Q: The target is large ribosomal subunit protein uL30 from Micrococcus luteus: MFESTRKNIQPSDATLVITQTRGVTGSKQNHRDTLRSLGLKRIGHQVTRKADAVTVGMVNTVPHLVSVEEVNNG

The starting design is an antibody Fv: VH: QVQLVQSGAEVKKPGASVKVSCKAFGYTFTEYLIHWVRQAPGQGLEWVGWIIAFTGVTRYAQKFQGRVTMTRDTSISTAYMELSRLRSDDTAVYYCARQPNTDYVPMDSWGQGTMVTVSS VL: DIQMTQSPSSVSASVGDRVTIACQASQYIEDNLNWYQQRPGKAPQLLIYAVSTLFSGVPSRFSGSGSGTDFTLTINSLQPEDFATYYCQQEAELPFTFGGGTKLEIK

Here is the predicted structure of the unmutated complex.
């Protein structure tokens, strides 16, 4: 049993550190497209993004495939 | 030079726990994940799990879930793996290995390994 | 879990020989395949990732090919330092899994 993201992220001025923690094999096309839009291409890949509404929408679409950490003061 | 230095060999009895350390040198610790991979004597490689150094988020292979805990201390650039309720078939060399957070390169540098022997 | 099957399990060869090692995944893994070299008594070292990309410092006599489920490591003109055990590894899904290894021995 793997941990998903803890809760839906809200838009803010924070910086998000987003890590792909599960593979895309067998995933729906929209989940694959969401990871690609985030710039996540491999398990263990990590990107840093502002917590704007678009990014937040993307990470909330794939809570079981990514882990998200907010970096306040970013 | 990039280097991962692991703690020394351990001999344990069944039922005990072991905690192996992996100290990183020559690179920014938080830009990488740390994997743990083990190798039983004369056998192949088996992935145990990973810890993301920046966030502390972990993933474990299902067979170790409930017995393994991976942690890190970013202030000393050190990762740890603790394996509990040891059995004789846990006897292996345990390696740490790093993977870049933002690059396509997989496990690109490995520690020297820590032999853990579990015997009655 | 994805099972990785390597063949042969061992091979004897001479310096200067060409050697080919096969690796097969139990399901489609696209190009998520890496190769590691392990010399006796040493930790594994990355050789090739993404099927065919040589890691920094790896000699050009090493090459990788394949896709999907069938992959090959080729060593042209073996050198004395190439006598080691070679492992393929998939990273298409967790848990990461390795082939059983191919031991390359001097004839």

How does it sit on the target?

A: The predictions give it no reliable placement. Every structure and binding outcome here comes from computation rather than experiment. HC and LC mark the binder's heavy and light chains, each numbered sequentially rather than by an antibody scheme. Each round is compared with the parent sequence, the best design so far.

Q: If the LC A92L variant were built, would it beat the parent sequence?

A: Probably not; they are predicted to be even. The larger side chain in CDR-L3 leaves the placement just as uncertain, and alanine stays.

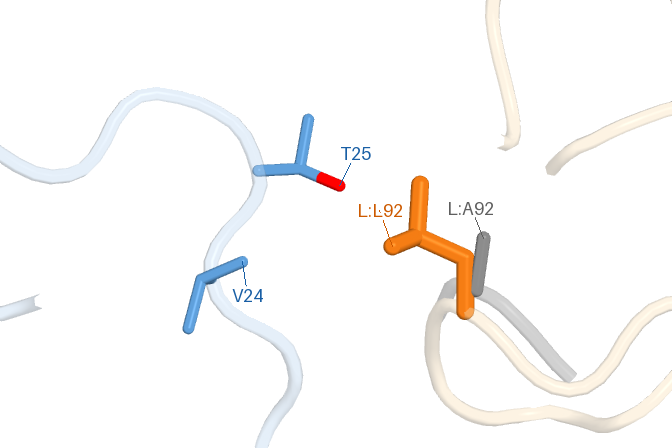
LC A92L is shown with target V24 and T25, with the old side chain gray, the new one orange and target residues blue. Throughout, dashed lines are the polar contacts of just the one model drawn; the description keeps to bonds found in a majority of the models.

Q: Is the binder improved by HC I52S + LC L94E?

A: It appears not; predicted binding worsens. Two hydrophobic side chains, in CDR-H2 and CDR-L3, become polar or charged. Neither design docks convincingly, so contacts cannot apportion blame, and both mutations are dropped.

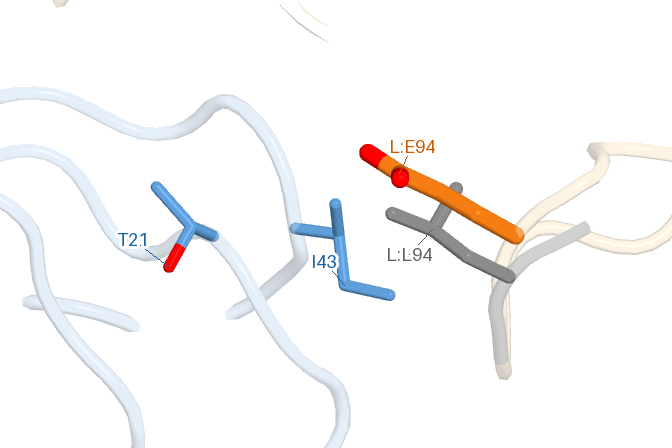
LC L94E is shown with target T21 and I43.

Q: Would swapping the parent sequence for the HC Y104D variant improve our hit?

A: No, it is a predicted setback. A short acid replaces an aromatic ring in CDR-H3, but there is no dependable structure to explain the loss.

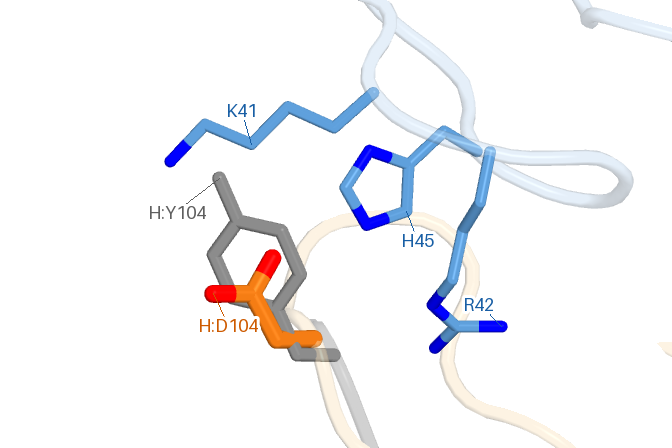
HC Y104D is shown with target K41, R42 and H45.

Q: Would an HC V57L variant outdo the parent sequence?

A: Most likely, yes; it is predicted to bind better and becomes the parent sequence. The binder now has a defined position, with HC L57 in CDR-H2 grazing target T21 and S67. The longer side chain may help it settle, though such light contact hardly explains the gain.

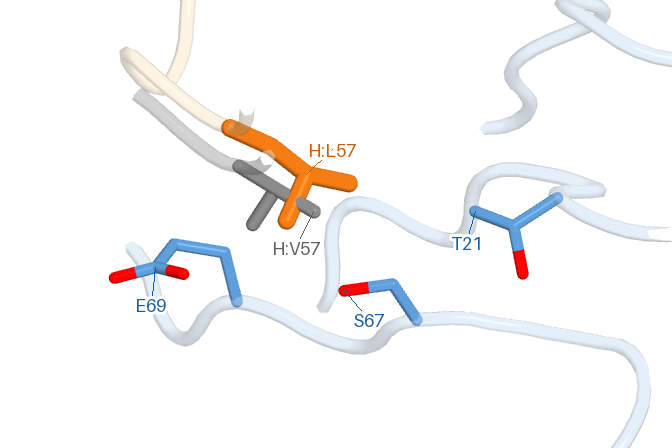
HC V57L is shown with target T21, S67 and E69.

Q: Does HC N101F + LC L94H + LC F96Y improve the binder?

A: It appears not; predicted binding is far worse. In the parent sequence, HC N101 lies against target Q46, hydrogen bonding through both backbone and side chain, while LC L94 and LC F96 rest on target I43. The variant has no credible placement. Phenylalanine cannot make that side-chain bond, and more polar groups may suit the isoleucine poorly, but these effects are not separated.

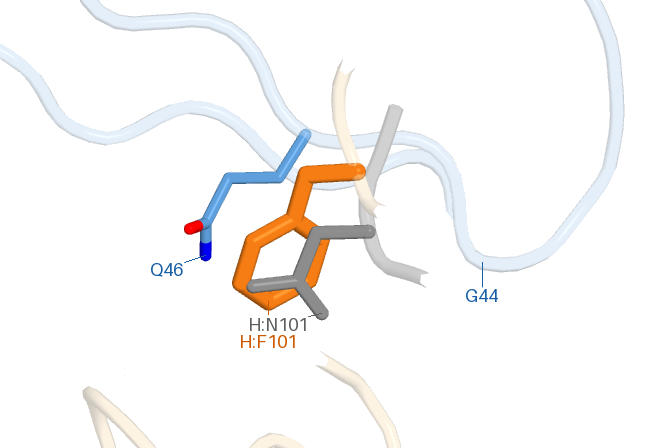
HC N101F is shown with target G44 and Q46.

Q: Would switching to HC N101Q give us a better hit?

A: No, it is predicted to be a lateral move. The longer amide keeps the bonds to target Q46 and adds one to the backbone of target G44. Meanwhile HC T55 leaves target E69, and HC Q99 loses its bond to the backbone of target I43. These changes may cancel, and asparagine stays.

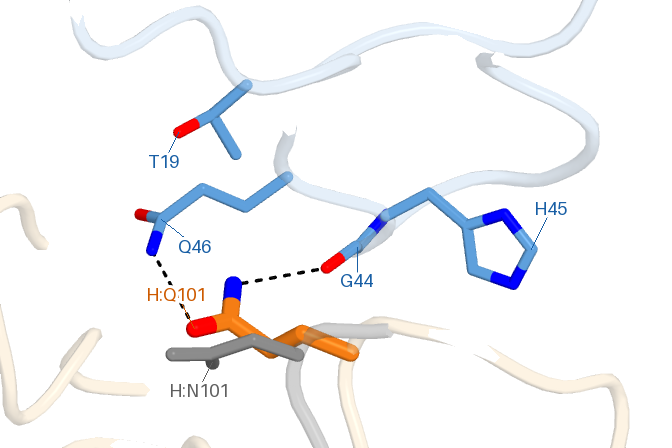
HC N101Q is shown with target T19, G44, H45 and Q46.

Q: Assuming HC L33Y + LC L94M were built, would it beat the parent sequence?

A: Probably not; it is expected to fall far short. HC L33 in CDR-H1 normally fits against target G44, and LC L94 against target I43, but the variant's position becomes uncertain. Glycine allows a close approach that tyrosine might crowd, although the methionine could also be responsible.

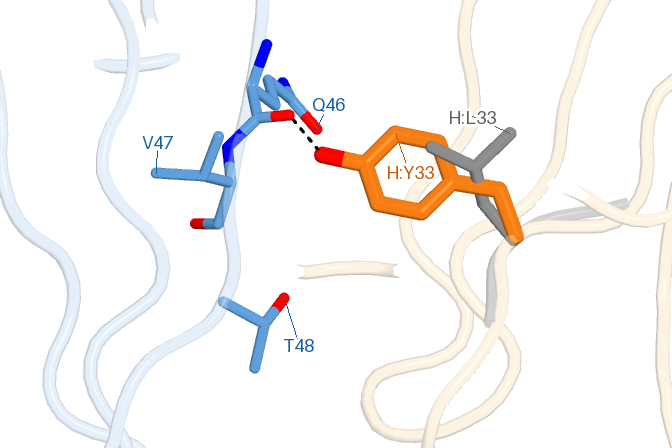
HC L33Y is shown with target Q46, V47 and T48, with the old binder laid onto the new pose.

Q: Is the binder improved by HC R59T + HC Q99W + LC A92T?

A: Apparently not; modelled binding worsens. Beforehand, HC R59 leans on and hydrogen bonds to target T21, HC Q99 bonds to the backbone of target I43, and LC A92 skims target G23, T25 and I43. Afterwards, no arrangement is trustworthy. Threonine may lack arginine's reach, or tryptophan may be too bulky beside the target loop.

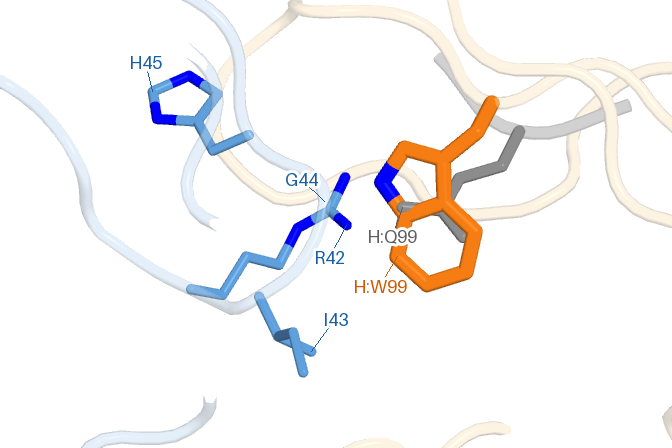
HC Q99W is shown with target R42, I43, G44 and H45.

Q: Would trading the parent sequence for HC T55F + HC D103H + LC E91Y help?

A: No, a setback is predicted. In the parent sequence, HC T55 sits against target V17 and E69, the backbone of HC D103 bonds to target H45, and LC E91 brushes target R42 and I43. The variant lacks a reliable pose. Added bulk, or losing two acids near a basic target loop, could be the cause.

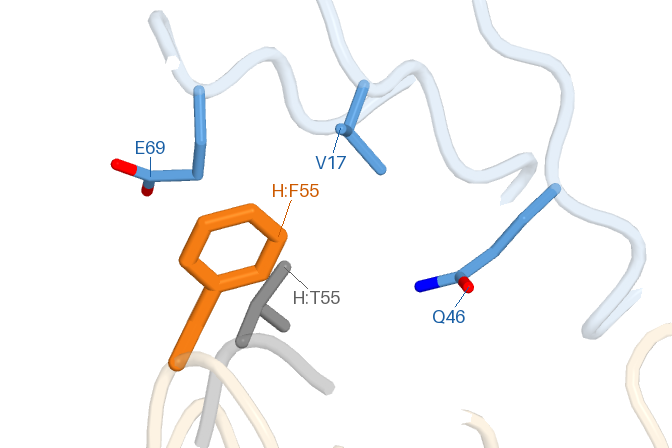
HC T55F is shown with target V17, Q46 and E69.

Q: If LC D31E were made, would it bind better than the parent sequence?

A: Probably not; the predictions put them level. Neither acid at this CDR-L1 position keeps a lasting contact with the target, so the extra length probably matters little. Aspartate stays.

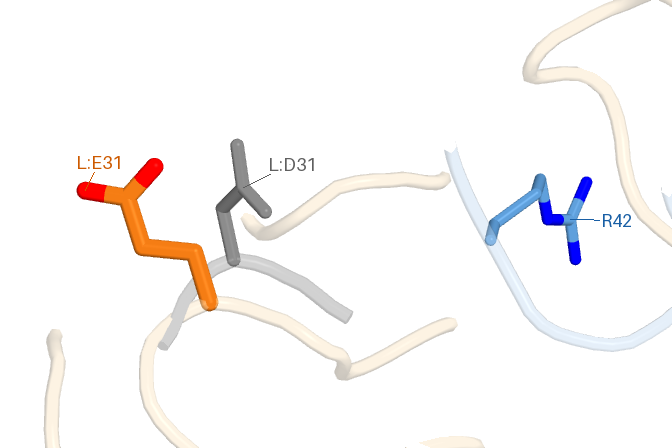
LC D31E is shown with target R42.

Q: Does HC L57S + HC D103S make a better binder?

A: It appears not; predicted binding is about the same, and the parent sequence stands. HC S57 exchanges leucine's faint contacts for a hydrogen bond to target E69. The backbone of HC S103 keeps the bond to target H45 and adds one to target R42. HC T55 also bonds to target E69, and HC W47 and HC R59 meet target M1. However, HC R59 stops resting on target T21, and HC Q99 loses its bond to target I43. In this pairing, neither original side chain seems essential.

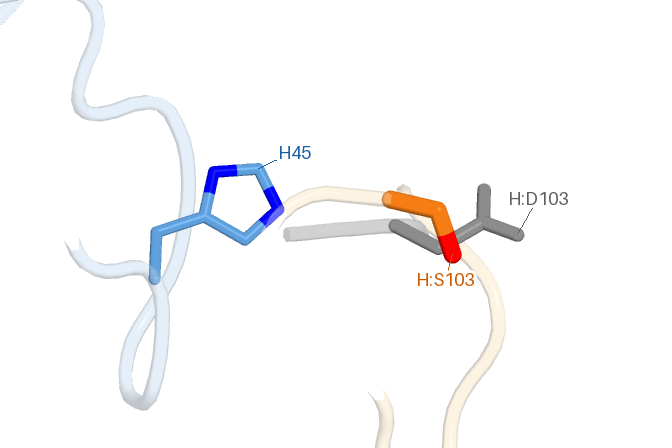
HC D103S is shown with target H45.

Q: Would moving to HC N101T + LC N32F improve our hit?

A: Yes, a large improvement is predicted, and both mutations carry forward. HC T101 gives up asparagine's side-chain bond to target Q46 but keeps the packing and backbone pairing. LC N32 has no steady partner, whereas LC F32 lies against target V24, and nearby LC E30 gains a hydrogen bond to target T25. Covering a hydrophobic loop residue with a ring is a plausible benefit, but neither mutation is tested alone.

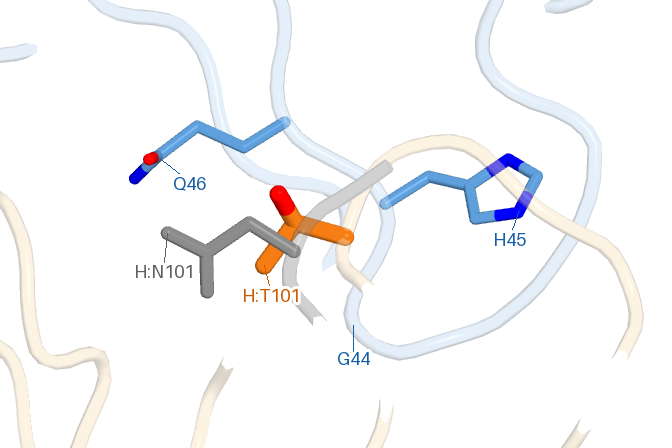
HC N101T is shown with target G44, H45 and Q46.

Q: Assuming HC I52S + HC Y104D + LC V51A were built, would it beat the parent sequence?

A: Most likely, yes, by a wide predicted margin, and all three are kept. HC I52 rests on target T19, whereas HC S52 hydrogen bonds to target Q46. HC Y104 packs against and bonds to target K41, whereas HC D104 only grazes target K41, R42 and H45. LC position 51 has no stable contact either way. Elsewhere, HC W50 settles on target T21, and HC F54 and HC T55 on target F2.

Serine may let CDR-H2 fit closer, and aspartate may suit the basic loop. Yet HC Y104D alone, and HC I52S with LC L94E, both do worse in the starting design. Their effects may depend on the surrounding sequence, and no single mutation earns the credit.

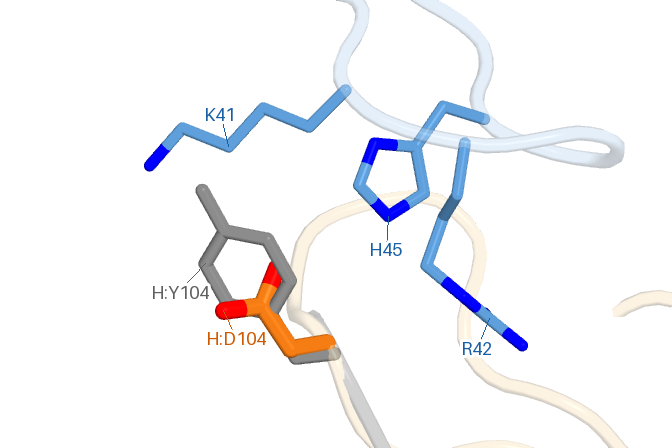
HC Y104D is shown with target K41, R42 and H45.

Q: Is this binder improved by LC I29L?

A: It appears not; computed binding hardly changes, so isoleucine stays. Either isomer just brushes target T25. HC D104 gains a salt bridge with target K41, LC Y28 meets target T25, and LC F32 meets target R42. Perhaps offsetting this, HC W50 parts from target T21 and HC L57 from target S67.

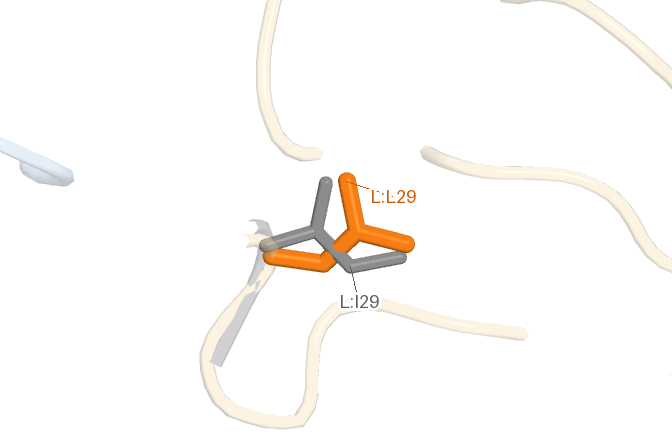
LC I29L is shown, with no target residue close enough to be drawn.

Q: Which design ranks best overall?

A: The one carrying HC I52S + HC V57L + HC N101T + HC Y104D + LC N32F + LC V51A: VH: QVQLVQSGAEVKKPGASVKVSCKAFGYTFTEYLIHWVRQAPGQGLEWVGWISAFTGLTRYAQKFQGRVTMTRDTSISTAYMELSRLRSDDTAVYYCARQPTTDDVPMDSWGQGTMVTVSS VL: DIQMTQSPSSVSASVGDRVTIACQASQYIEDFLNWYQQRPGKAPQLLIYAASTLFSGVPSRFSGSGSGTDFTLTINSLQPEDFATYYCQQEAELPFTFGGGTKLEIK

It is predicted to bind far better than the start, with a confidently modelled interface.

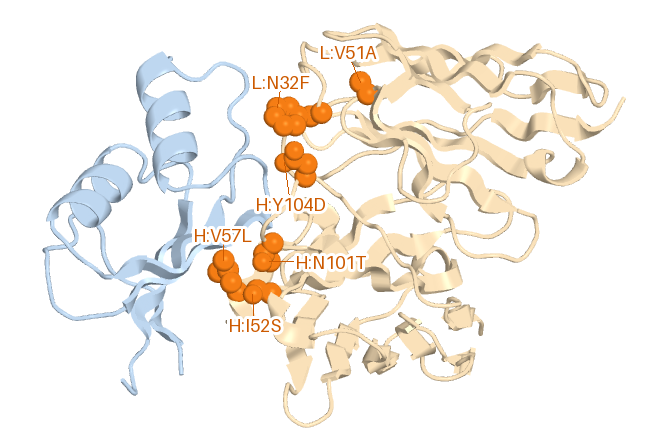
The whole final complex is shown with the target pale blue, the binder pale orange and side chains that differ from the start as orange spheres.

Q: What does this target want from a binder?

A: The predictions favor a CDR-H3 that hydrogen bonds along target R42 to Q46, through the amide of HC Q99 and the backbones of HC T101, D103 and V105. Hydrophobic side chains flank it, with HC L33 on target G44 and LC L94 and F96 on target I43.

In CDR-H2, they favor small hydroxyl residues, with HC S52 bonding to target Q46 and HC T55 to target E69. The larger HC W50, F54, L57 and R59 cover the surface around target F2, V17, T19 and T21. On the light chain, they favor an aromatic LC F32 against target V24, and acids at LC E30 and E91 forming salt bridges with target R32 and R42, respectively.

They disfavor variants with aromatic bulk at HC 33, 55, 99 or 101, or with LC L94 replaced, although each warning comes from combined mutations. Extra contacts gained at the expense of existing ones bring no predicted advantage in several rounds, so judge each mutation across the whole interface and in the sequence that will carry it.